Designing a helical minibinder for a CheW-like domain

A phenylalanine near the end of the target chain, flanked by isoleucine, lysine and proline, marks the site studied here. The target is a bacterial CheW-like domain-containing protein, and the binder is an 83-residue helical miniprotein. All structures, and all verdicts on whether a change helps, harms or preserves binding, come from computation rather than measurement.

Target sequence: MAQFHQFCTFFLDHFFLGLEVENVQEVIRYQSITRVPLAPPAVRGLINLRSQIVPAVDLRQFLELDQNVTKIPVETELDEDSEHLPLNVVVRTADEVISLLVDDVGEVLEISDNCFEKSPETLTGNARQLIRGAYKLTDQLLLILDTDKVVELTIFKPTLRN

Starting binder: HLTVFEEFKLLIEELRDEFQEMVDDPGRYSKREQLALIAAADLMKAQVRRMLLRKGELTKDEAEYLHNELDALADEIIARVRQ

Structure prediction before any mutation:
């Protein structure tokens, strides 16, 4: 009997990404982001989620094949069209909660293990380490994030001399 | 080349330097930024605990030392913010 997995899907730039539904606590719209000193490059700041402080993680520069880094606006107060603000995919692991900043969300997909393939050859560097593998769908490739590797990006590192 | 313990010790020094800058020039820091220093310390404490539990990259004594240093620093910042 084939084993099926359910994935919450979402979009970041031209990437179609997924996480197991079990790791997704909720999806919420724009939240004010507070900058945090010494934060790792992937962490844009903190979001207050019902009295829980969670890091807001921007994977854009870590998934790109080149250095076209898009900047996600930091908003403390919203006066404009909210369609242009990032959404938050709140990810829960055994002992960590983080927010992934994404452009939009897709449908929850149920996919057979038989369709799973290891990371595409076009991924290099950090992107290759963040992607557990892929599902080849009819018209697009669904890249599955490695939740543990994404959480590793939130770990503070000291500033070292260059 | 740095151990996890050495990395966190440097982080605590860096956070203390940020706090000292806040003390030296308080007009440059919003209330939200002052509170963010406390949040940074709290996140680092959570990460110390994870490093102790996850792979044993910290010993129990090392994790306790780091945790206590971060607690002490957070307390100093809280006291300053509450003035």
């Amino acid at each position: 009997m084939a084993q099926f997995h359910q994935f919450c899907t979402f979009f970041l730039d031209h990437f179609f990404l997924g996480l197991e539904v079990e790791n997704v606590q909720e999806v919420i719209r724009y939240q004010s982001i507070t900058r945090v000193p010494l934060a790792p490059p992937a962490v844009r700041g903190l979001i207050n989620l019902r009295s829980q402080i969670v890091p807001a993680v921007d994977l854009r520069q870590f998934l790109e094949l080149d250095q076209n880094v898009t900047k996600i606006p930091v908003e403390t107060e919203l006066d404009e069209d909210s369609e242009h603000l990032p959404l938050n995919v709140v990810v829960r692991t055994a002992d960590e909660v983080i927010s992934l900043l994404v452009d939009d969300v897709g449908e929850v997909l149920e996919i057979s293990d038989n369709c799973f393939e290891k990371s595409p050859e076009t991924l290099t560097g950090n992107a290759r380490q963040l992607i557990r593998g892929a599902y080849k769908l009819t018209d697009q490739l669904l890249l599955i994030l490695d939740t543990d590797k994404v959480v590793e990006l939130t770990i503070f590192k000291p500033t070292l001399r260059n | 080349h740095l151990t996890v313990f050495e990395e966190f010790k440097l982080l605590i020094e860096e956070l203390r330097d940020e706090f000292q800058e806040m003390v030296d020039d308080p007009g440059r820091y919003s209330k939200r930024e002052q509170l963010a220093l406390i949040a940074a310390a709290d996140l680092m404490k959570a990460q110390v605990r994870r490093m102790l539990l996850r792979k044993g990259e910290l010993t129990k004594d090392e994790a306790e030392y780091l945790h206590n240093e971060l607690d002490a620093l957070a307390d100093e910042i809280i006291a300053r913010v509450r003035q």

Each variant is built on the baseline, the best design so far, and compared with it. Residues belong to the binder unless marked as the target's.

Problem 1. How does the starting design respond to Leu11Phe, Leu37Ala and Gln47Thr together?

Solution. The set is predicted to destabilize the complex severely. Originally, Leu11 in helix 1 lies against target Phe156, Lys157 and Pro158. In helix 2, Leu37 covers target Pro37, and Gln47 hydrogen-bonds to the backbone of target Thr154 and Phe156. The variant has no reliable placement, and no single substitution can be blamed.

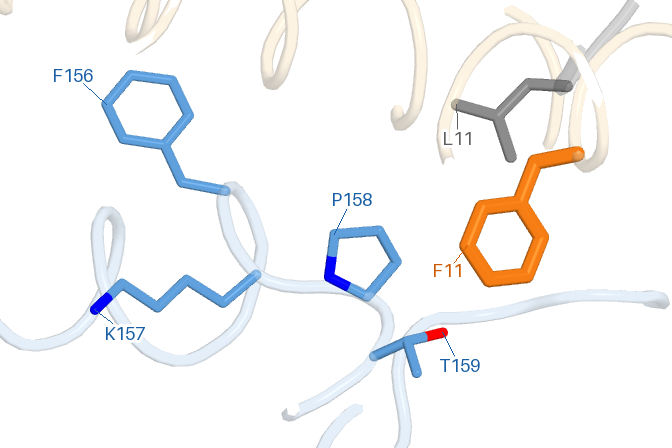
Leu11Phe beside target Phe156, Lys157 and Pro158, with the old side chain gray, the new one orange and target residues blue. The close-ups each come from a single predicted structure, whose polar contacts are dashed; the text goes by what most predictions agree on, which may be fewer bonds.

Problem 2. What follows from Glu14Asn, in helix 1?

Solution. This variant is far inferior by the score. Glu14 rests against target Leu38, Pro158 and Thr159, hydrogen-bonding to the threonine's side chain and backbone. With asparagine, no dependable binding mode emerges. Being one methylene shorter, it probably cannot reach that backbone.

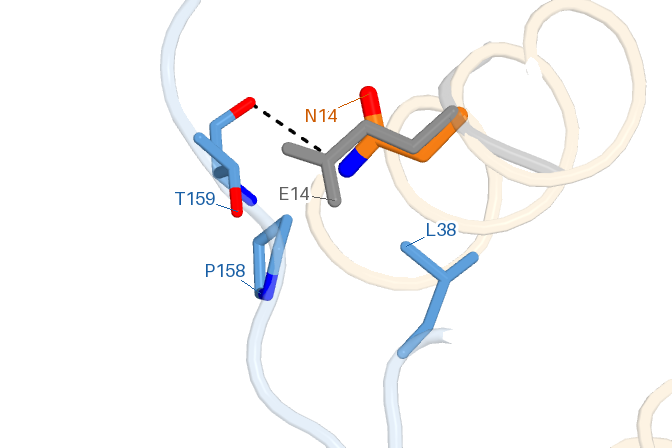
Glu14Asn with target Leu38, Pro158 and Thr159.

Problem 3. What is the effect of Arg32Gln, in helix 2?

Solution. The score is essentially unchanged, and the baseline stays. Both side chains touch target Thr34 and hydrogen-bond to it, which suggests that a neutral polar group serves as well as a charged one.

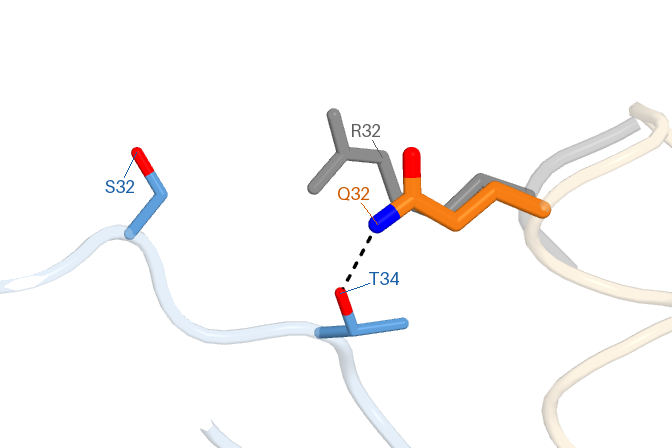
Arg32Gln with target Ser32 and Thr34.

Problem 4. How do Glu7Arg, Leu11Asp and Ala36Met fare together?

Solution. Strong destabilization is predicted. In the baseline, Glu7 forms a salt bridge with target Lys157, while Ala36 only grazes target Thr34 through Pro37. Arg7 could repel the lysine, and Asp11 would put a charge against the nonpolar rings of target Phe156 and Pro158. Both ideas remain inferences, since the variant cannot be placed with confidence.

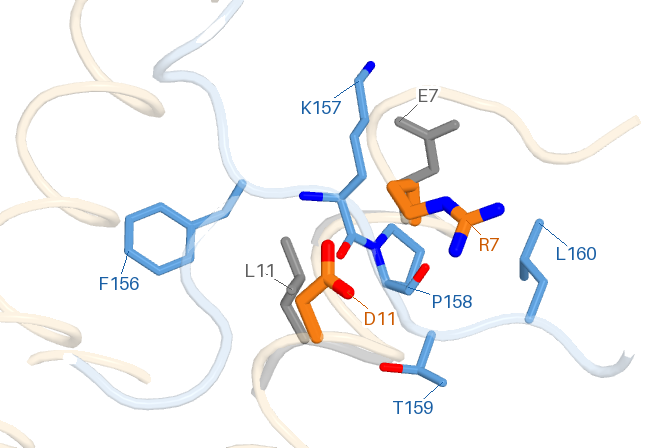
Leu11Asp and Glu7Arg, laid onto the earlier pose, near target Phe156, Lys157 and Pro158.

Problem 5. What does Arg54His do in helix 2?

Solution. It scores about level with the baseline and is not kept. Arg54 has no consistent partner here, whereas histidine touches and hydrogen-bonds to target Asp95. The added bond brings no evident gain, perhaps because water competes for it.

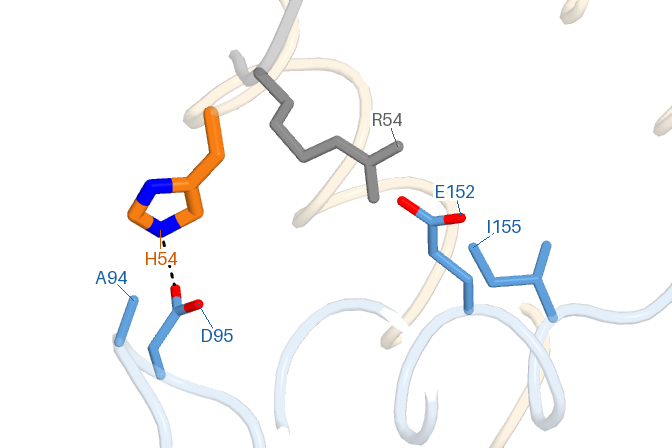
Arg54His with target Ala94, Asp95, Glu152 and Ile155.

Problem 6. What happens with Glu14Gln?

Solution. It is predicted to stabilize the complex and becomes the baseline. Glutamine keeps the packing on target Leu38, Pro158 and Thr159 and the bond to the threonine's backbone, losing only the bond to its side chain. It plausibly offers the reach that asparagine lacks without holding a charge against nonpolar neighbors.

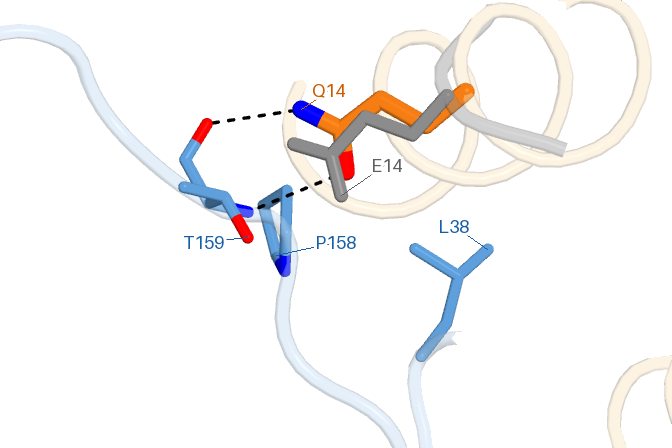
Glu14Gln with target Leu38, Pro158 and Thr159.

Problem 7. How do Leu10Ile, Leu11Met and Gln47Gly compare with the baseline?

Solution. The variant is inferior by the score. Position 10 leaves target Pro158, Met11 lacks leucine's contact with target Phe156, and glycine has no side chain to make Gln47's backbone bonds. The binder shifts, bringing Phe8 onto target Lys157 and Pro158 but breaking Glu7's salt bridge and Gln14's hydrogen bond. These losses probably outweigh the new packing.

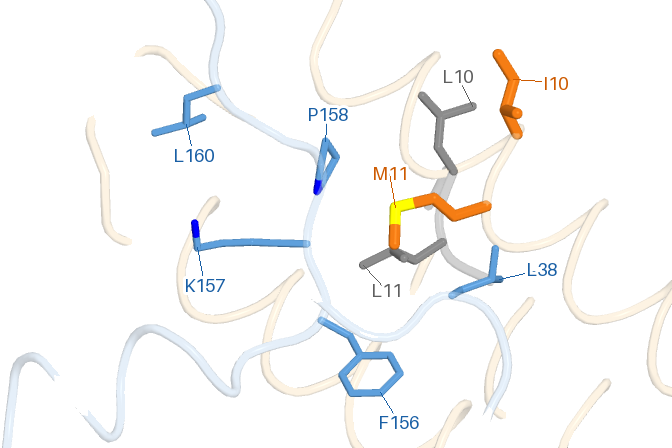
Leu11Met and Leu10Ile near target Phe156, Lys157 and Pro158.

Problem 8. What results from Leu11Phe, Gln14Glu and Ala40Leu?

Solution. The complex is predicted to be much less stable. Glu14 undoes the previous improvement, and larger side chains replace both Leu11 and Ala40, which sits in helix 2 just brushing target Val36 and Phe156. Crowding is plausible, but there is no trustworthy pose to confirm it.

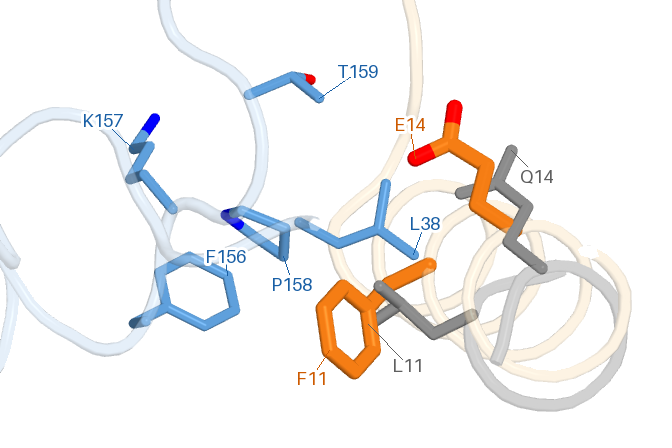
Leu11Phe and Gln14Glu near target Leu38, Phe156, Pro158 and Thr159.

Problem 9. How does Arg50Lys, in helix 2, affect the design?

Solution. By the score it is greatly inferior. Arg50, salt-bridged to target Glu96 in the starting design, only skims that area in this baseline. The variant docks differently, with Lys50 pairing with target Glu22. The old contacts do not explain so large an effect from a substitution that preserves charge.

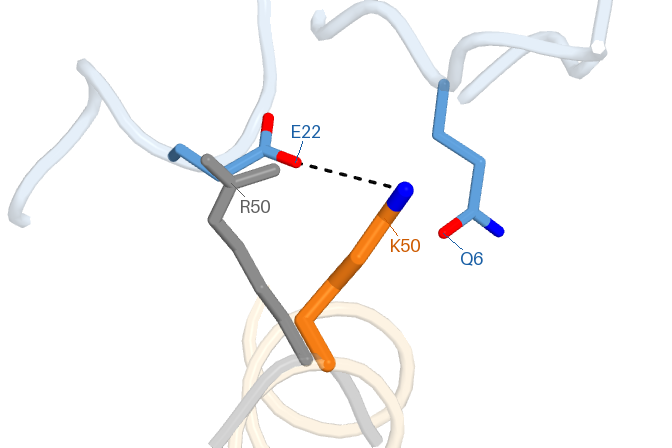
Arg50Lys, with the old binder laid onto the new pose, near target Gln6 and Glu22.

Problem 10. What comes of Glu7Gln, Leu10Ile and Leu37Phe?

Solution. The combination is superior by the score and is carried forward. Gln7 gives up the salt bridge to target Lys157 but, like Ile10, still touches target Pro158. Phe37 takes over the contact with target Pro37, and aromatic rings often pack well on proline. Leu2, Leu11 and Leu15 gain contacts with target Leu160, Leu38 and Pro37, respectively, although Leu11 leaves the lysine and Glu18 leaves target Pro37. Better nonpolar packing may explain the gain, which belongs to the whole set.

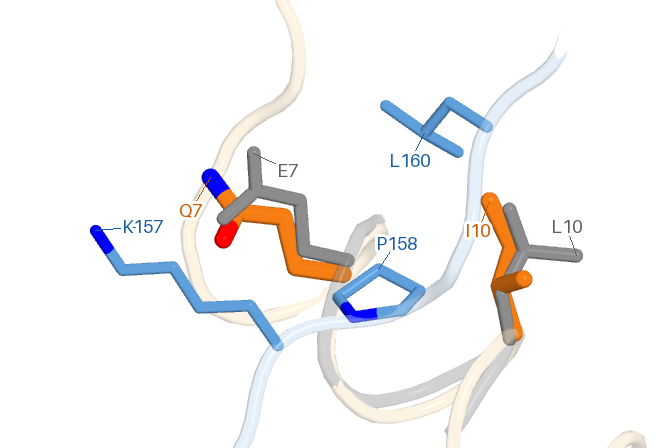
Leu10Ile and Glu7Gln with target Lys157, Pro158 and Leu160.

Problem 11. What does Arg32Phe do?

Solution. It is predicted to destabilize the complex greatly and is dropped. Phenylalanine packs against target Thr34 and Ile53 but cannot make arginine's hydrogen bond to the threonine. Since glutamine was tolerated, this position seems to suit a flexible polar side chain better than a rigid ring.

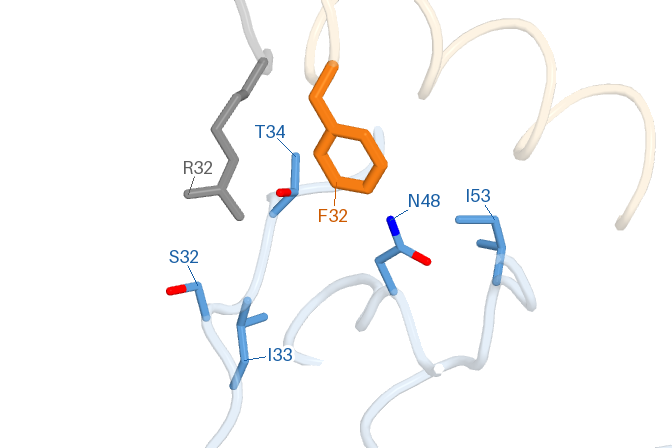
Arg32Phe with target Ser32, Thr34 and Ile53.

Problem 12. How do Glu33Ala, Arg50Glu and Arg54Lys, all in helix 2, fare?

Solution. The variant scores far below the baseline. There, Glu33 hardly meets target Thr34, while Arg50 and Arg54 form salt bridges with target Glu96 and Glu152, respectively. No credible pose remains afterward. Glu50 may be repelled by this acidic patch, though its effect is not isolated.

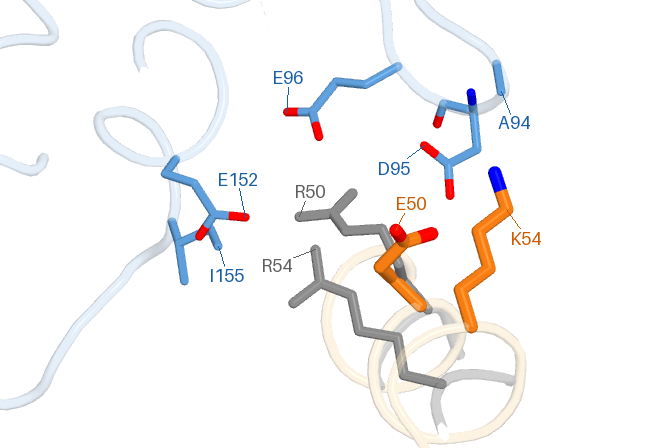
Arg50Glu and Arg54Lys, laid onto the earlier pose, near target Asp95, Glu96 and Glu152.

Problem 13. What is the outcome of Leu11Ile, Arg32Gln and Leu43Ile?

Solution. Destabilization is predicted. Each position keeps its partners, while Ile11 adds target Lys157 and Ile43, beside target Phe156, adds target Leu46. Elsewhere, Arg49 pairs with target Asp95, but Gln14 loses target Leu38 and Ala40 loses target Pro37. Arg32Gln was neutral earlier, so suspicion falls on the isoleucines, whose branching near the backbone may alter how the helices sit.

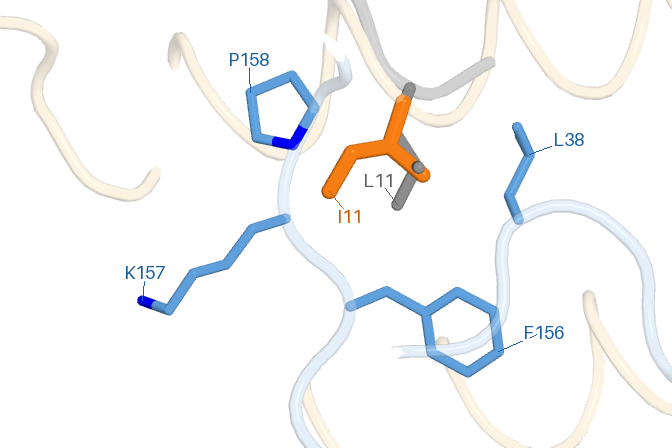
Leu11Ile with target Leu38, Phe156, Lys157 and Pro158.

Problem 14. How do Glu21Lys, Ala39Gly and Ile78Glu change the picture?

Solution. This variant is superior by the score and replaces the baseline. Positions 21 in helix 1 and 78 in helix 3 have no lasting target contact before or after, and position 39 in helix 2 stays at the fringe of target Leu46 and Ile53. Leu11 even loses target Leu38, so the contacts leave the gain unexplained.

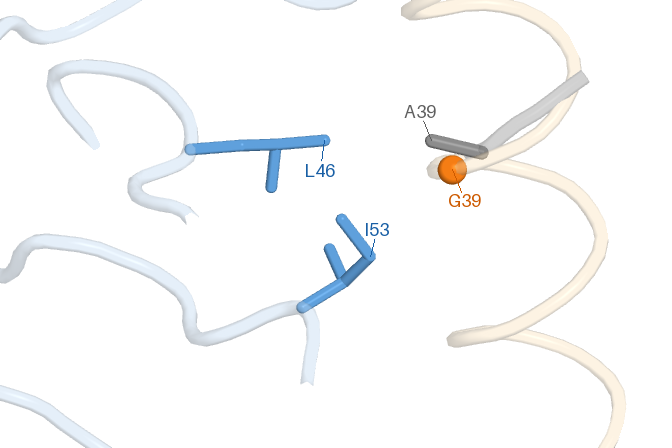
Ala39Gly with target Leu46 and Ile53.

Problem 15. What does Arg32Gln do on this baseline?

Solution. The score again holds roughly steady, and arginine stays. Here neither side chain does more than graze target Thr34. Gln47 gains packing on target Phe156 but loses its bond to target Thr154, while Leu2 and Met51 slip off target Leu160 and Ile155, with little net effect.

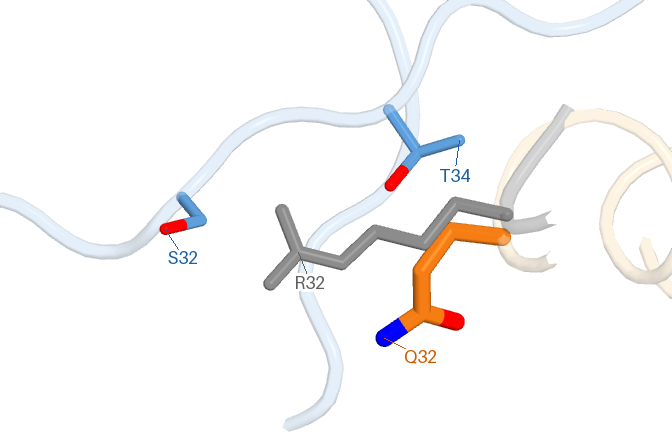
Arg32Gln beside target Ser32 and Thr34.

Problem 16. What follows from Leu15Ile, Leu43Asn and Arg54Ala?

Solution. They are predicted to destabilize the complex sharply. Ile15 keeps target Leu38 but loses target Pro37, Asn43 sets a polar amide against target Phe156, and Ala54 forfeits a salt bridge with target Asp95. Gln14 and Glu18 also leave target Leu38, while Glu33 pairs with target Arg35. Poorer nonpolar packing is a likely contributor.

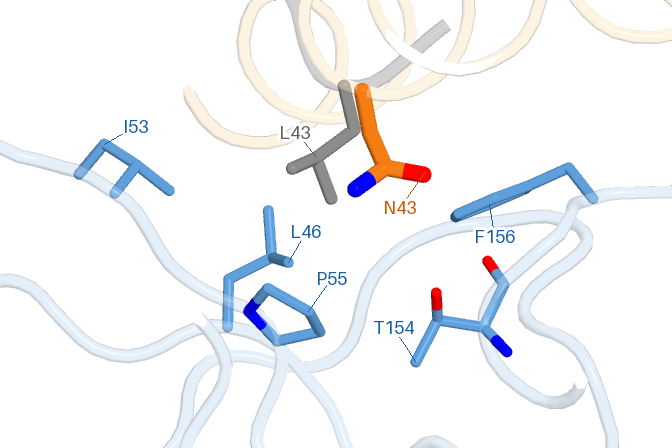
Leu43Asn with target Leu46, Ile53, Pro55 and Phe156.

Problem 17. What is the effect of Arg50Tyr?

Solution. Predicted stability is about the same, so the baseline stands. Tyrosine trades the salt bridge with target Glu96 for packing on target Ile155; elsewhere, Glu33 pairs with target Arg35 and Glu18 leaves target Leu38. Given the lysine result, positive charge appears neither necessary nor sufficient here.

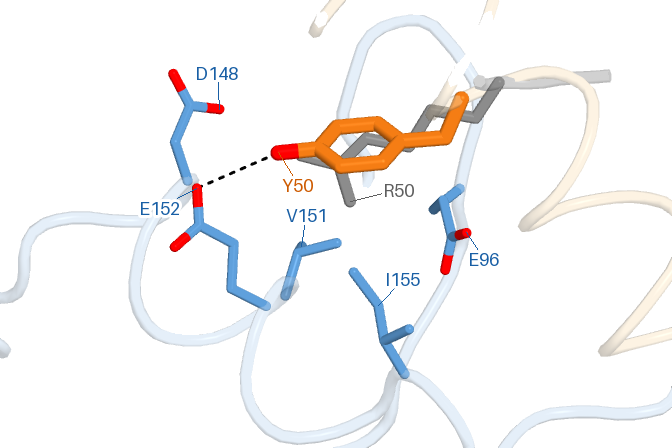
Arg50Tyr with target Glu96, Val151, Glu152 and Ile155.

The best design overall is the variant from Problem 14, carrying Glu7Gln, Leu10Ile, Glu14Gln, Glu21Lys, Leu37Phe, Ala39Gly and Ile78Glu. It is far superior to the start by the score, and its interface is confidently predicted.

Final binder: HLTVFEQFKILIEQLRDEFQKMVDDPGRYSKREQLAFIGAADLMKAQVRRMLLRKGELTKDEAEYLHNELDALADEIEARVRQ

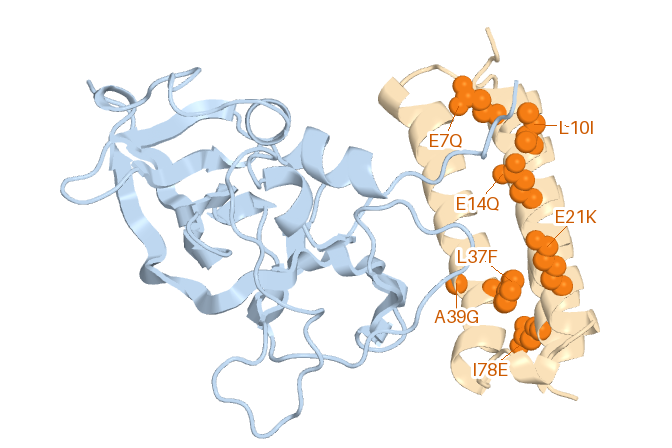
The final complex, with the target pale blue, the binder pale orange and side chains that differ from the start as orange spheres.

The predictions favor nonpolar cover for the target's rings: Leu11, Leu43 and Met44 around target Phe156, Ile10 and Leu11 on target Pro158, and Leu15, Ala40 and Phe37 on target Pro37. They also favor polar side chains long enough to reach exposed backbone, with Gln14 bonding to target Thr159 and Gln47 to target Thr154 and Phe156. Arg50, Arg54 and Lys55 pair with target Glu96, Asp95 and Glu152, respectively, although tyrosine at 50 and, on an earlier baseline, histidine at 54 score comparably.

The clearest things to avoid are asparagine at 14, phenylalanine at 32 and lysine at 50, each strongly disfavored on its own. Replacing Leu11, Leu15, Leu43 or Gln47 also looks risky, though those positions were changed only in combination with others.